Side-chain changes in a minibinder against an actinomycete SRPBCC protein

A phenylalanine in a loop of the target meets several binder side chains at once and is the landmark of this site. The target is an SRPBCC domain-containing protein from Actinomycetes, possibly a single domain of it, and the binder is a helical protein of 63 residues. All structures and effects described here come from computational prediction, and none is measured.

Target sequence: MNDSYTTTFTVPSTAAEVTDAITDPRAWWMTDIAGDTRQVGDEFSFEVPGVHYSRLRVTDLIPGELVVWEVVDGKVQFVADQDEWTGTRIRFAISSTDSGTTVRFTHEGLRPTDECYDACSGAWNLYAGASLRDLLVTGTGQPSSNPDEVTFQESARSSR

Starting binder sequence: SSSSSSRSNPFFYYLLSVLKVLLRRGADSEEDRELIRHVIRILYAYADERQREIIRQALEELQ

Predicted starting complex, target first:
């Protein structure tokens, strides 16, 4: 029995188009992602400075069927066990149906008992569940960016 | 006619959830308070004017 976070949606896109979108996380997750995302063995990183860092490795890529990322190094800095993400797997299962292509997203090892679950599951609903779907349906996702230096300096001054 | 997307800002909602986790843990140490302030500063960069006022009031209480 597995209670890992999961979300599922269906789009009119082809399975190949879905695979291409998933492997371009700068288009639906974070524009600031550093590294390579397109081949098995590639590594990339997601970061919100001081809050959340993860380095991920593409461990499986079967076009039209499967994409898996392993979190090889993670730091969830707002919880007690900051390594909660390390060793977990982010899995996109892709299947063609008569009504389109279904994506089943599973973050294997992200469970409701994890201290970050409310924050992390909510984020996945908006990114993997909504932004990725919108990228595929409309051509435009809602990836996020860390604030630029000018905006962050202004917010730090105003928040005093 | 405006298609403002303030409600489709996933980063803001993620950071609000992070803040809730931090506040649930409490602010017993200066390090905990520093992290809370850091998250609030990032949130402030994405907040509208009404949200910024709420954040400013919360930051004053954490001093």
């Amino acid at each position: 029995m597995n209670d890992s976070y999961t979300t599922t949606f269906t789009v009119p896109s082809t399975a190949a188009e879905v695979t291409d979108a998933i492997t371009d996380p700068r288009a639906w997750w974070m524009t600031d992602i550093a590294g390579d995302t397109r081949q098995v063995g590639d590594e990339f990183s997601f970061e919100v400075p001081g809050v959340h860092y993860s380095r991920l490795r593409v461990t499986d890529l079967i076009p039209g069927e499967l994409v898996v990322w392993e979190v090889v190094d993670g730091k969830v800095q707002f919880v007690a066990d900051q390594d909660e993400w390390t060793g977990t797997r982010i899995r996109f299962a892709i299947s063609s149906t008569d009504s389109g292509t279904t994506v089943r997203f599973t973050h294997e090892g992200l469970r409701p008992t994890d201290e970050c679950y409310d924050a992390c599951s909510g984020a996945w609903n908006l990114y993997a569940g909504a932004s990725l779907r919108d990228l595929l349906v409309t051509g435009t996702g809602q990836p996020s960016s860390n604030p630029d230096e000018v905006t962050f300096q202004e917010s730090a001054r105003s928040s005093r | 006619s405006s298609s403002s997307s303030s409600r489709s800002n996933p980063f803001f909602y993620y950071l609000l959830s992070v803040l809730k986790v931090l506040l649930r843990r409490g602010a017993d140490s200066e390090e905990d308070r520093e992290l809370i302030r850091h998250v609030i500063r990032i949130l402030y960069a994405y907040a509208d004017e009404r949200q910024r006022e709420i954040i400013r009031q919360a930051l004053e209480e954490l001093q």

Binder helix 2 runs past the target's Phe78, Ala119 and Tyr127, while helix 3 lies against the target's Pro49, Pro147 and Phe152. Each step mutates the parent, meaning the best binder so far, and a variant replaces it only when predicted to bind better.

Step 1. Given p.Val21Arg/p.Ile42Glu, the model would expect binding that is greatly diminished. In the parent, Val21 rests on the target's Phe78, and Ile42 on its Pro147 and Phe152. The variant cannot be placed reliably on the target. Putting charges against these nonpolar rings is probably costly, but the two mutations cannot be judged separately.

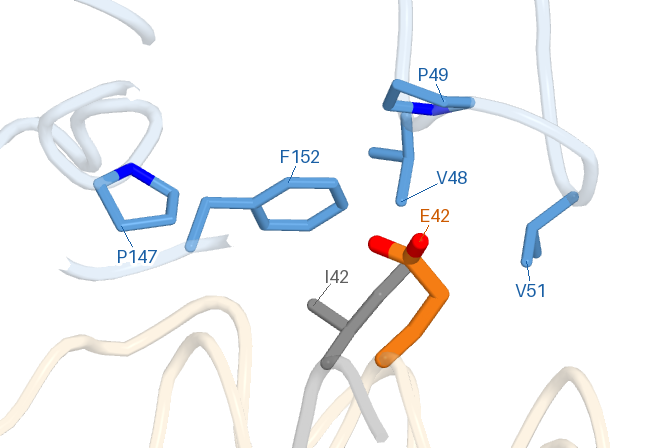
The p.Ile42Glu site near target Pro147 and Phe152, with the old side chain gray, the new one orange and target residues blue. Dashes in these pictures mark polar contacts in a single prediction; some don't hold up in repeat predictions, and the text doesn't count them.

Step 2. It seems from the prediction that the p.His38Thr variant binds less strongly than the parent. His38, in helix 3, hydrogen-bonds to the backbone of target Pro49 and lies against Gly50. Threonine only grazes Pro49, Val51 and Phe152, and is probably too short to make that bond. Binder Leu59 also loses contact with target Ser159.

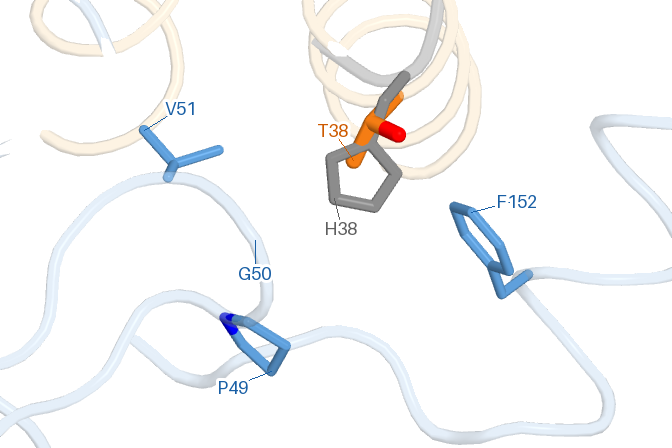
The p.His38Thr mutation beside target Pro49, Gly50, Val51 and Phe152.

Step 3. The mutation p.Leu59Ser is expected to leave affinity essentially intact. Leu59, in helix 4, touches the target's Ser159, whereas serine makes no lasting contact. This peripheral interaction appears dispensable.

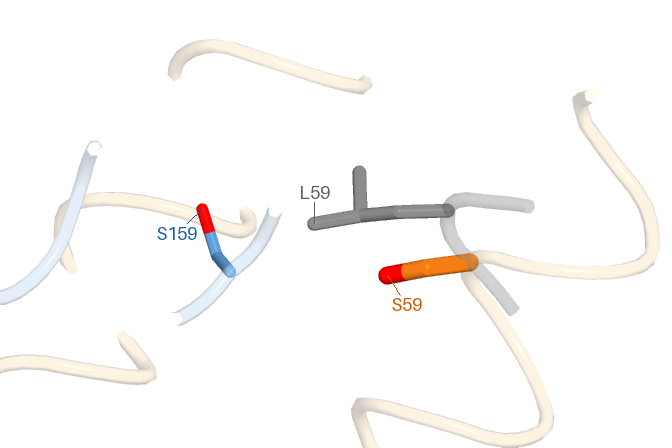
The p.Leu59Ser mutation and target Ser159.

Step 4. The predicted affinity of p.Ser17Asp/p.Arg25Lys, set against the parent, comes out about even. Aspartate lies against target Ala119 as serine does. Lysine loses arginine's contact with target Val79 but keeps the hydrogen bond to the Phe78 backbone and the salt bridge with Glu115, so the main interactions survive.

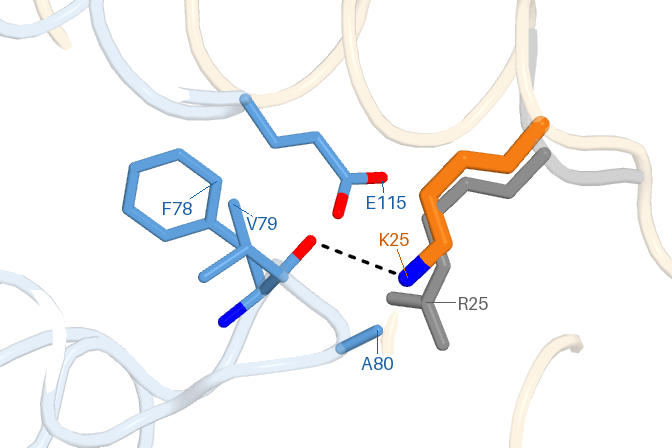
The p.Arg25Lys mutation near target Phe78, Val79 and Glu115.

Step 5. Given p.Phe11Leu, the model would expect improved binding. Phe11, in helix 2, contacts the target's Met30, Val48, Ser144 and Asn146, and its backbone hydrogen-bonds to Tyr127. Leucine gives up Met30 and Asn146, keeps the rest and adds a backbone hydrogen bond to Ser144. Binder Tyr14 now reaches target Cys120 and binder Leu15 reaches Val51, while binder Tyr44 replaces Leu59 against Ser159. The smaller side chain may let the helix settle more snugly. This variant becomes the parent.

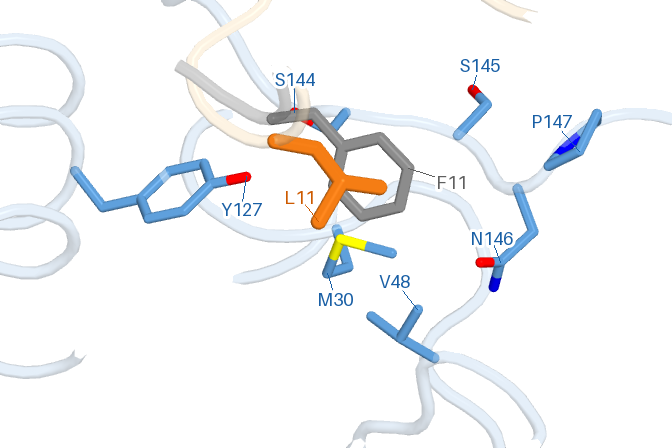
The p.Phe11Leu mutation among target Met30, Val48, Tyr127, Ser144 and Asn146.

Step 6. The p.Arg25Lys/p.Tyr44Ser variant seems, in the model, to bind about as strongly as the parent. Lysine again preserves both polar interactions. Serine abandons the contacts of Tyr44 with the target's Ser155, Ser158 and Ser159, and binder Arg41 also disengages from Phe152, Ser155 and Ala156. This edge of the interface apparently contributes little.

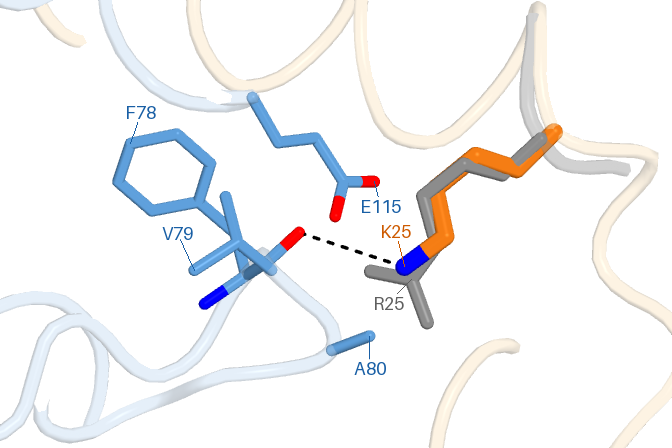
The p.Arg25Lys mutation with target Phe78, Val79 and Glu115.

Step 7. The pair p.Val21Tyr/p.Arg25Lys is expected to leave affinity much as it is. Valine touches only the target's Phe78, while tyrosine also reaches Val79 and hydrogen-bonds to Glu115. Binder Tyr14 gains packing against target His52. Lys25, however, merely brushes Phe78 and makes neither of arginine's polar interactions, so gains and losses may cancel.

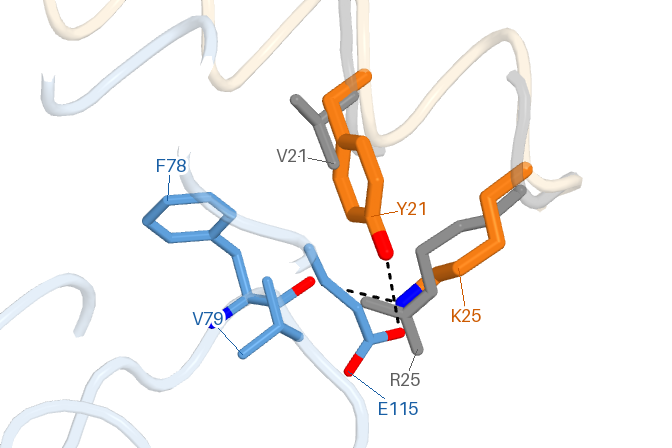
The p.Val21Tyr/p.Arg25Lys pair beside target Phe78, Val79 and Glu115.

Step 8. The computed affinity of p.Tyr14Phe/p.Val21Tyr comes out level with the parent's. Phe14 cannot form tyrosine's hydrogen bond to target His52, but it leans on that residue and retains Phe78, Ala119, Cys120 and Ala123. Tyr21 again reaches target Val79 and bonds to Glu115, while binder Arg25 loses its salt bridge. The ring at position 14 may matter more than its hydroxyl, although the second mutation could mask a cost.

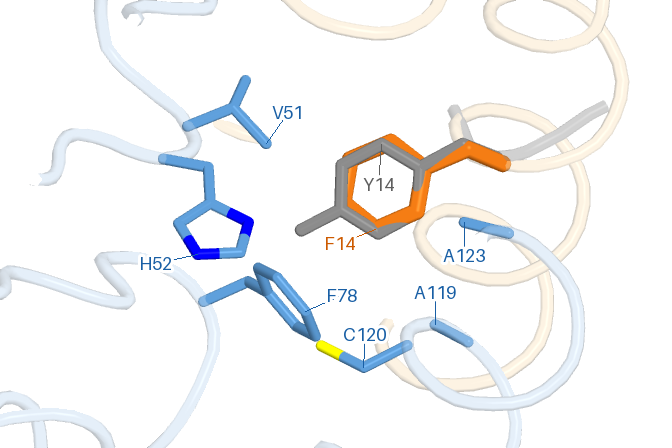
The p.Tyr14Phe mutation among target His52, Phe78, Ala119, Cys120 and Ala123.

Step 9. With p.Leu35Met, the model would expect binding to be essentially unaltered. Leu35, in helix 3, touches the target's Phe78, and the longer methionine extends to Val51 and Gln77 as well. Its greater flexibility may offset the added contact.

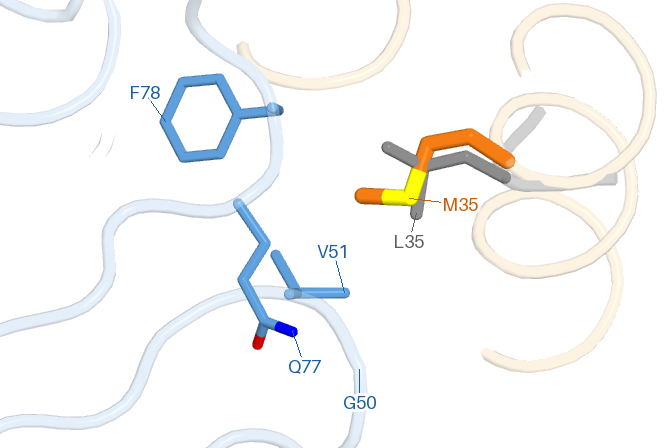
The p.Leu35Met mutation near target Val51, Gln77 and Phe78.

Step 10. The p.Ser17Asp variant appears in the prediction to bind about as well as the parent. Both side chains sit against target Ala119, and the carboxylate finds no new partner. It probably stays exposed enough for its charge to be tolerated.

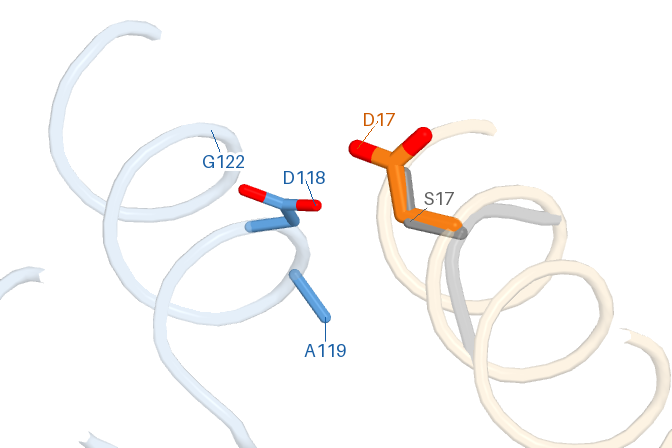
The p.Ser17Asp mutation beside target Asp118, Ala119 and Gly122.

Step 11. On its own, p.Arg25Lys is expected to leave affinity intact. Lysine trades contact with target Val79 for contact with Glu115, retaining the salt bridge and the bond to the Phe78 backbone. Either long, positive side chain seems able to serve here.

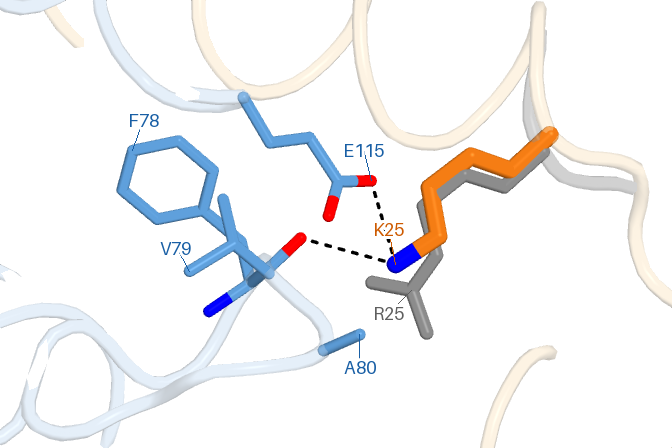
The p.Arg25Lys mutation facing target Phe78, Val79 and Glu115.

Step 12. The predicted affinity of p.Arg25Lys/p.Tyr46Ile comes out ahead of the parent's. Lys25 keeps both polar interactions. Tyr46, in helix 3, contacts the target's Ser145 and Pro147 and hydrogen-bonds to the Ser145 backbone. Isoleucine keeps only Pro147, but neighboring binder Ala45 gains target Phe152. Because lysine alone is neutral on this parent, the benefit probably involves Ile46, whose compact shape may let the helix sit closer, though it is not tested alone. Both mutations are carried forward.

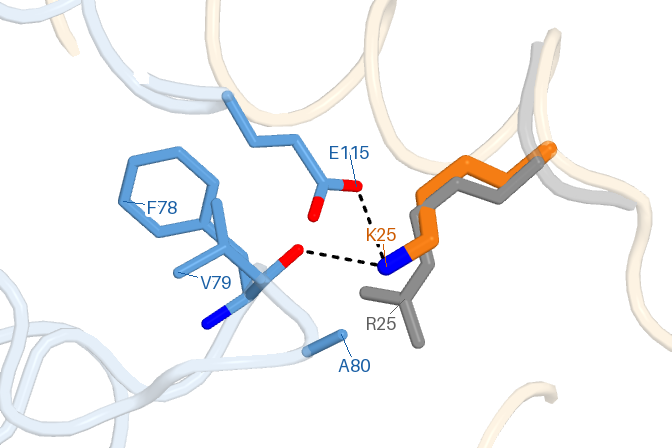
The p.Arg25Lys mutation next to target Phe78, Val79 and Glu115.

Step 13. Given p.Val21Tyr on this parent, the model would expect stronger binding. Tyrosine keeps valine's contact with target Phe78 and adds Val79 and a hydrogen bond to Glu115. Binder Lys25 loses its salt bridge, and binder Val18 loses target Val51. Tyr21 makes the same contacts in steps 7 and 8 without a net gain, so they do not fully explain this result. The benefit may depend on Ile46, the only sequence difference from the step 7 variant. Tyr21 is retained in the new parent.

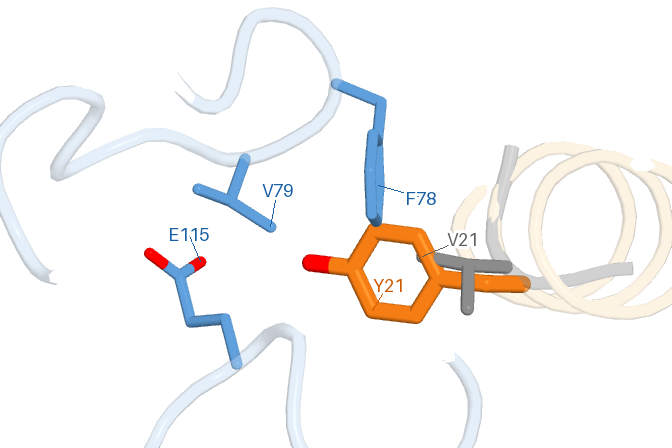
The p.Val21Tyr mutation against target Phe78, Val79 and Glu115.

Step 14. It seems that the p.Tyr13Leu variant binds less strongly than the parent in the model. Tyr13, in helix 2, only skims the target's Leu126, whereas leucine makes fuller contact with it. Binder Arg7 is also no longer close to the like charge of target Arg133. Both changes look favorable, so the contacts leave the decline unexplained.

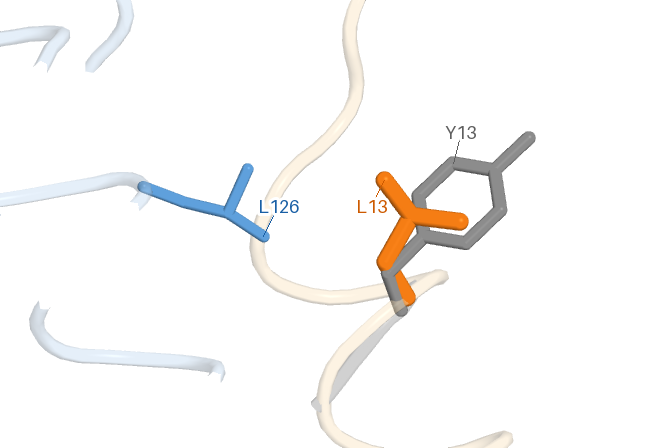
The p.Tyr13Leu mutation and target Leu126.

Step 15. The mutation p.Tyr14Arg is expected to lower affinity sharply. Tyr14 hydrogen-bonds to the target's His52 and nestles among that residue, Phe78, Ala119, Cys120 and Ala123. With arginine, no trustworthy bound arrangement emerges. This largely nonpolar pocket accepts phenylalanine in step 8, which suggests that it suits a neutral ring and accommodates a flexible, charged side chain poorly.

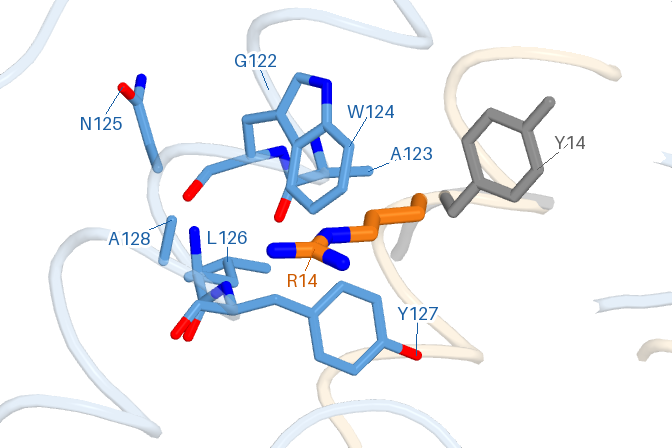
The p.Tyr14Arg variant overlaid on the parent's pose, near target Ala123, Leu126 and Tyr127.

Step 16. The computed affinity of p.Arg41Glu, set against the parent, comes out roughly even. Arg41, in helix 3, contacts the target's Phe152 and Ala156 and makes a backbone hydrogen bond to Ser155. Glutamate has only marginal contact with Phe152, and binder Tyr44 loses target Ser159. As in step 6, this edge appears forgiving, here even of a charge reversal.

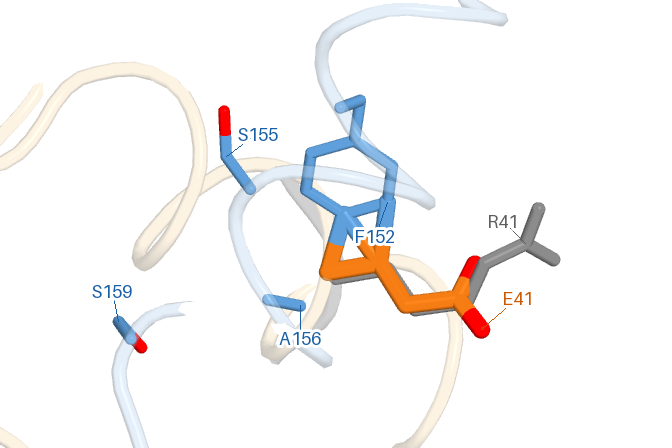
The p.Arg41Glu mutation near target Phe152, Ser155, Ala156 and Ser159.

The best design overall is the step 13 variant, which carries p.Phe11Leu/p.Val21Tyr/p.Arg25Lys/p.Tyr46Ile. It is predicted to bind far better than the starting binder, and its interface is modelled with confidence.

Final binder sequence: SSSSSSRSNPLFYYLLSVLKYLLRKGADSEEDRELIRHVIRILYAIADERQREIIRQALEELQ

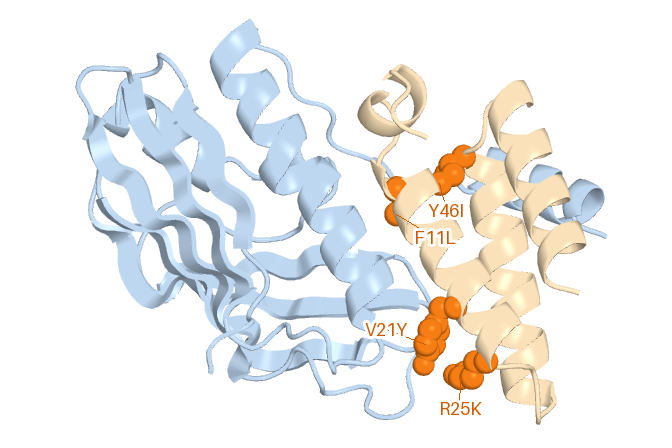
The final complex, with the target pale blue, the binder pale orange and side chains that differ from the start as orange spheres.

The predictions favor a binder whose helix 2 presents leucine rather than phenylalanine at position 11, against target Val48 and Ser144, and an aromatic ring at 14, between target His52 and Ala123. Target Phe78 is surrounded by binder Val18, Tyr21, Leu22 and Leu35. Tyrosine at 21 also reaches Glu115, although its advantage appears only in the design that has Ile46. Lysine or arginine at 25 can bond to the Phe78 backbone.

In helix 3, the predictions favor histidine at 38 to reach the backbone of target Pro49, and compact nonpolar residues at 42, 45 and 46 over Pro147. Binder positions 17, 41, 44 and 59 tolerate the polar or charged replacements tried. The changes to avoid, on these predictions, are arginine at 14, arginine at 21 together with glutamate at 42, threonine at 38 and leucine at 13.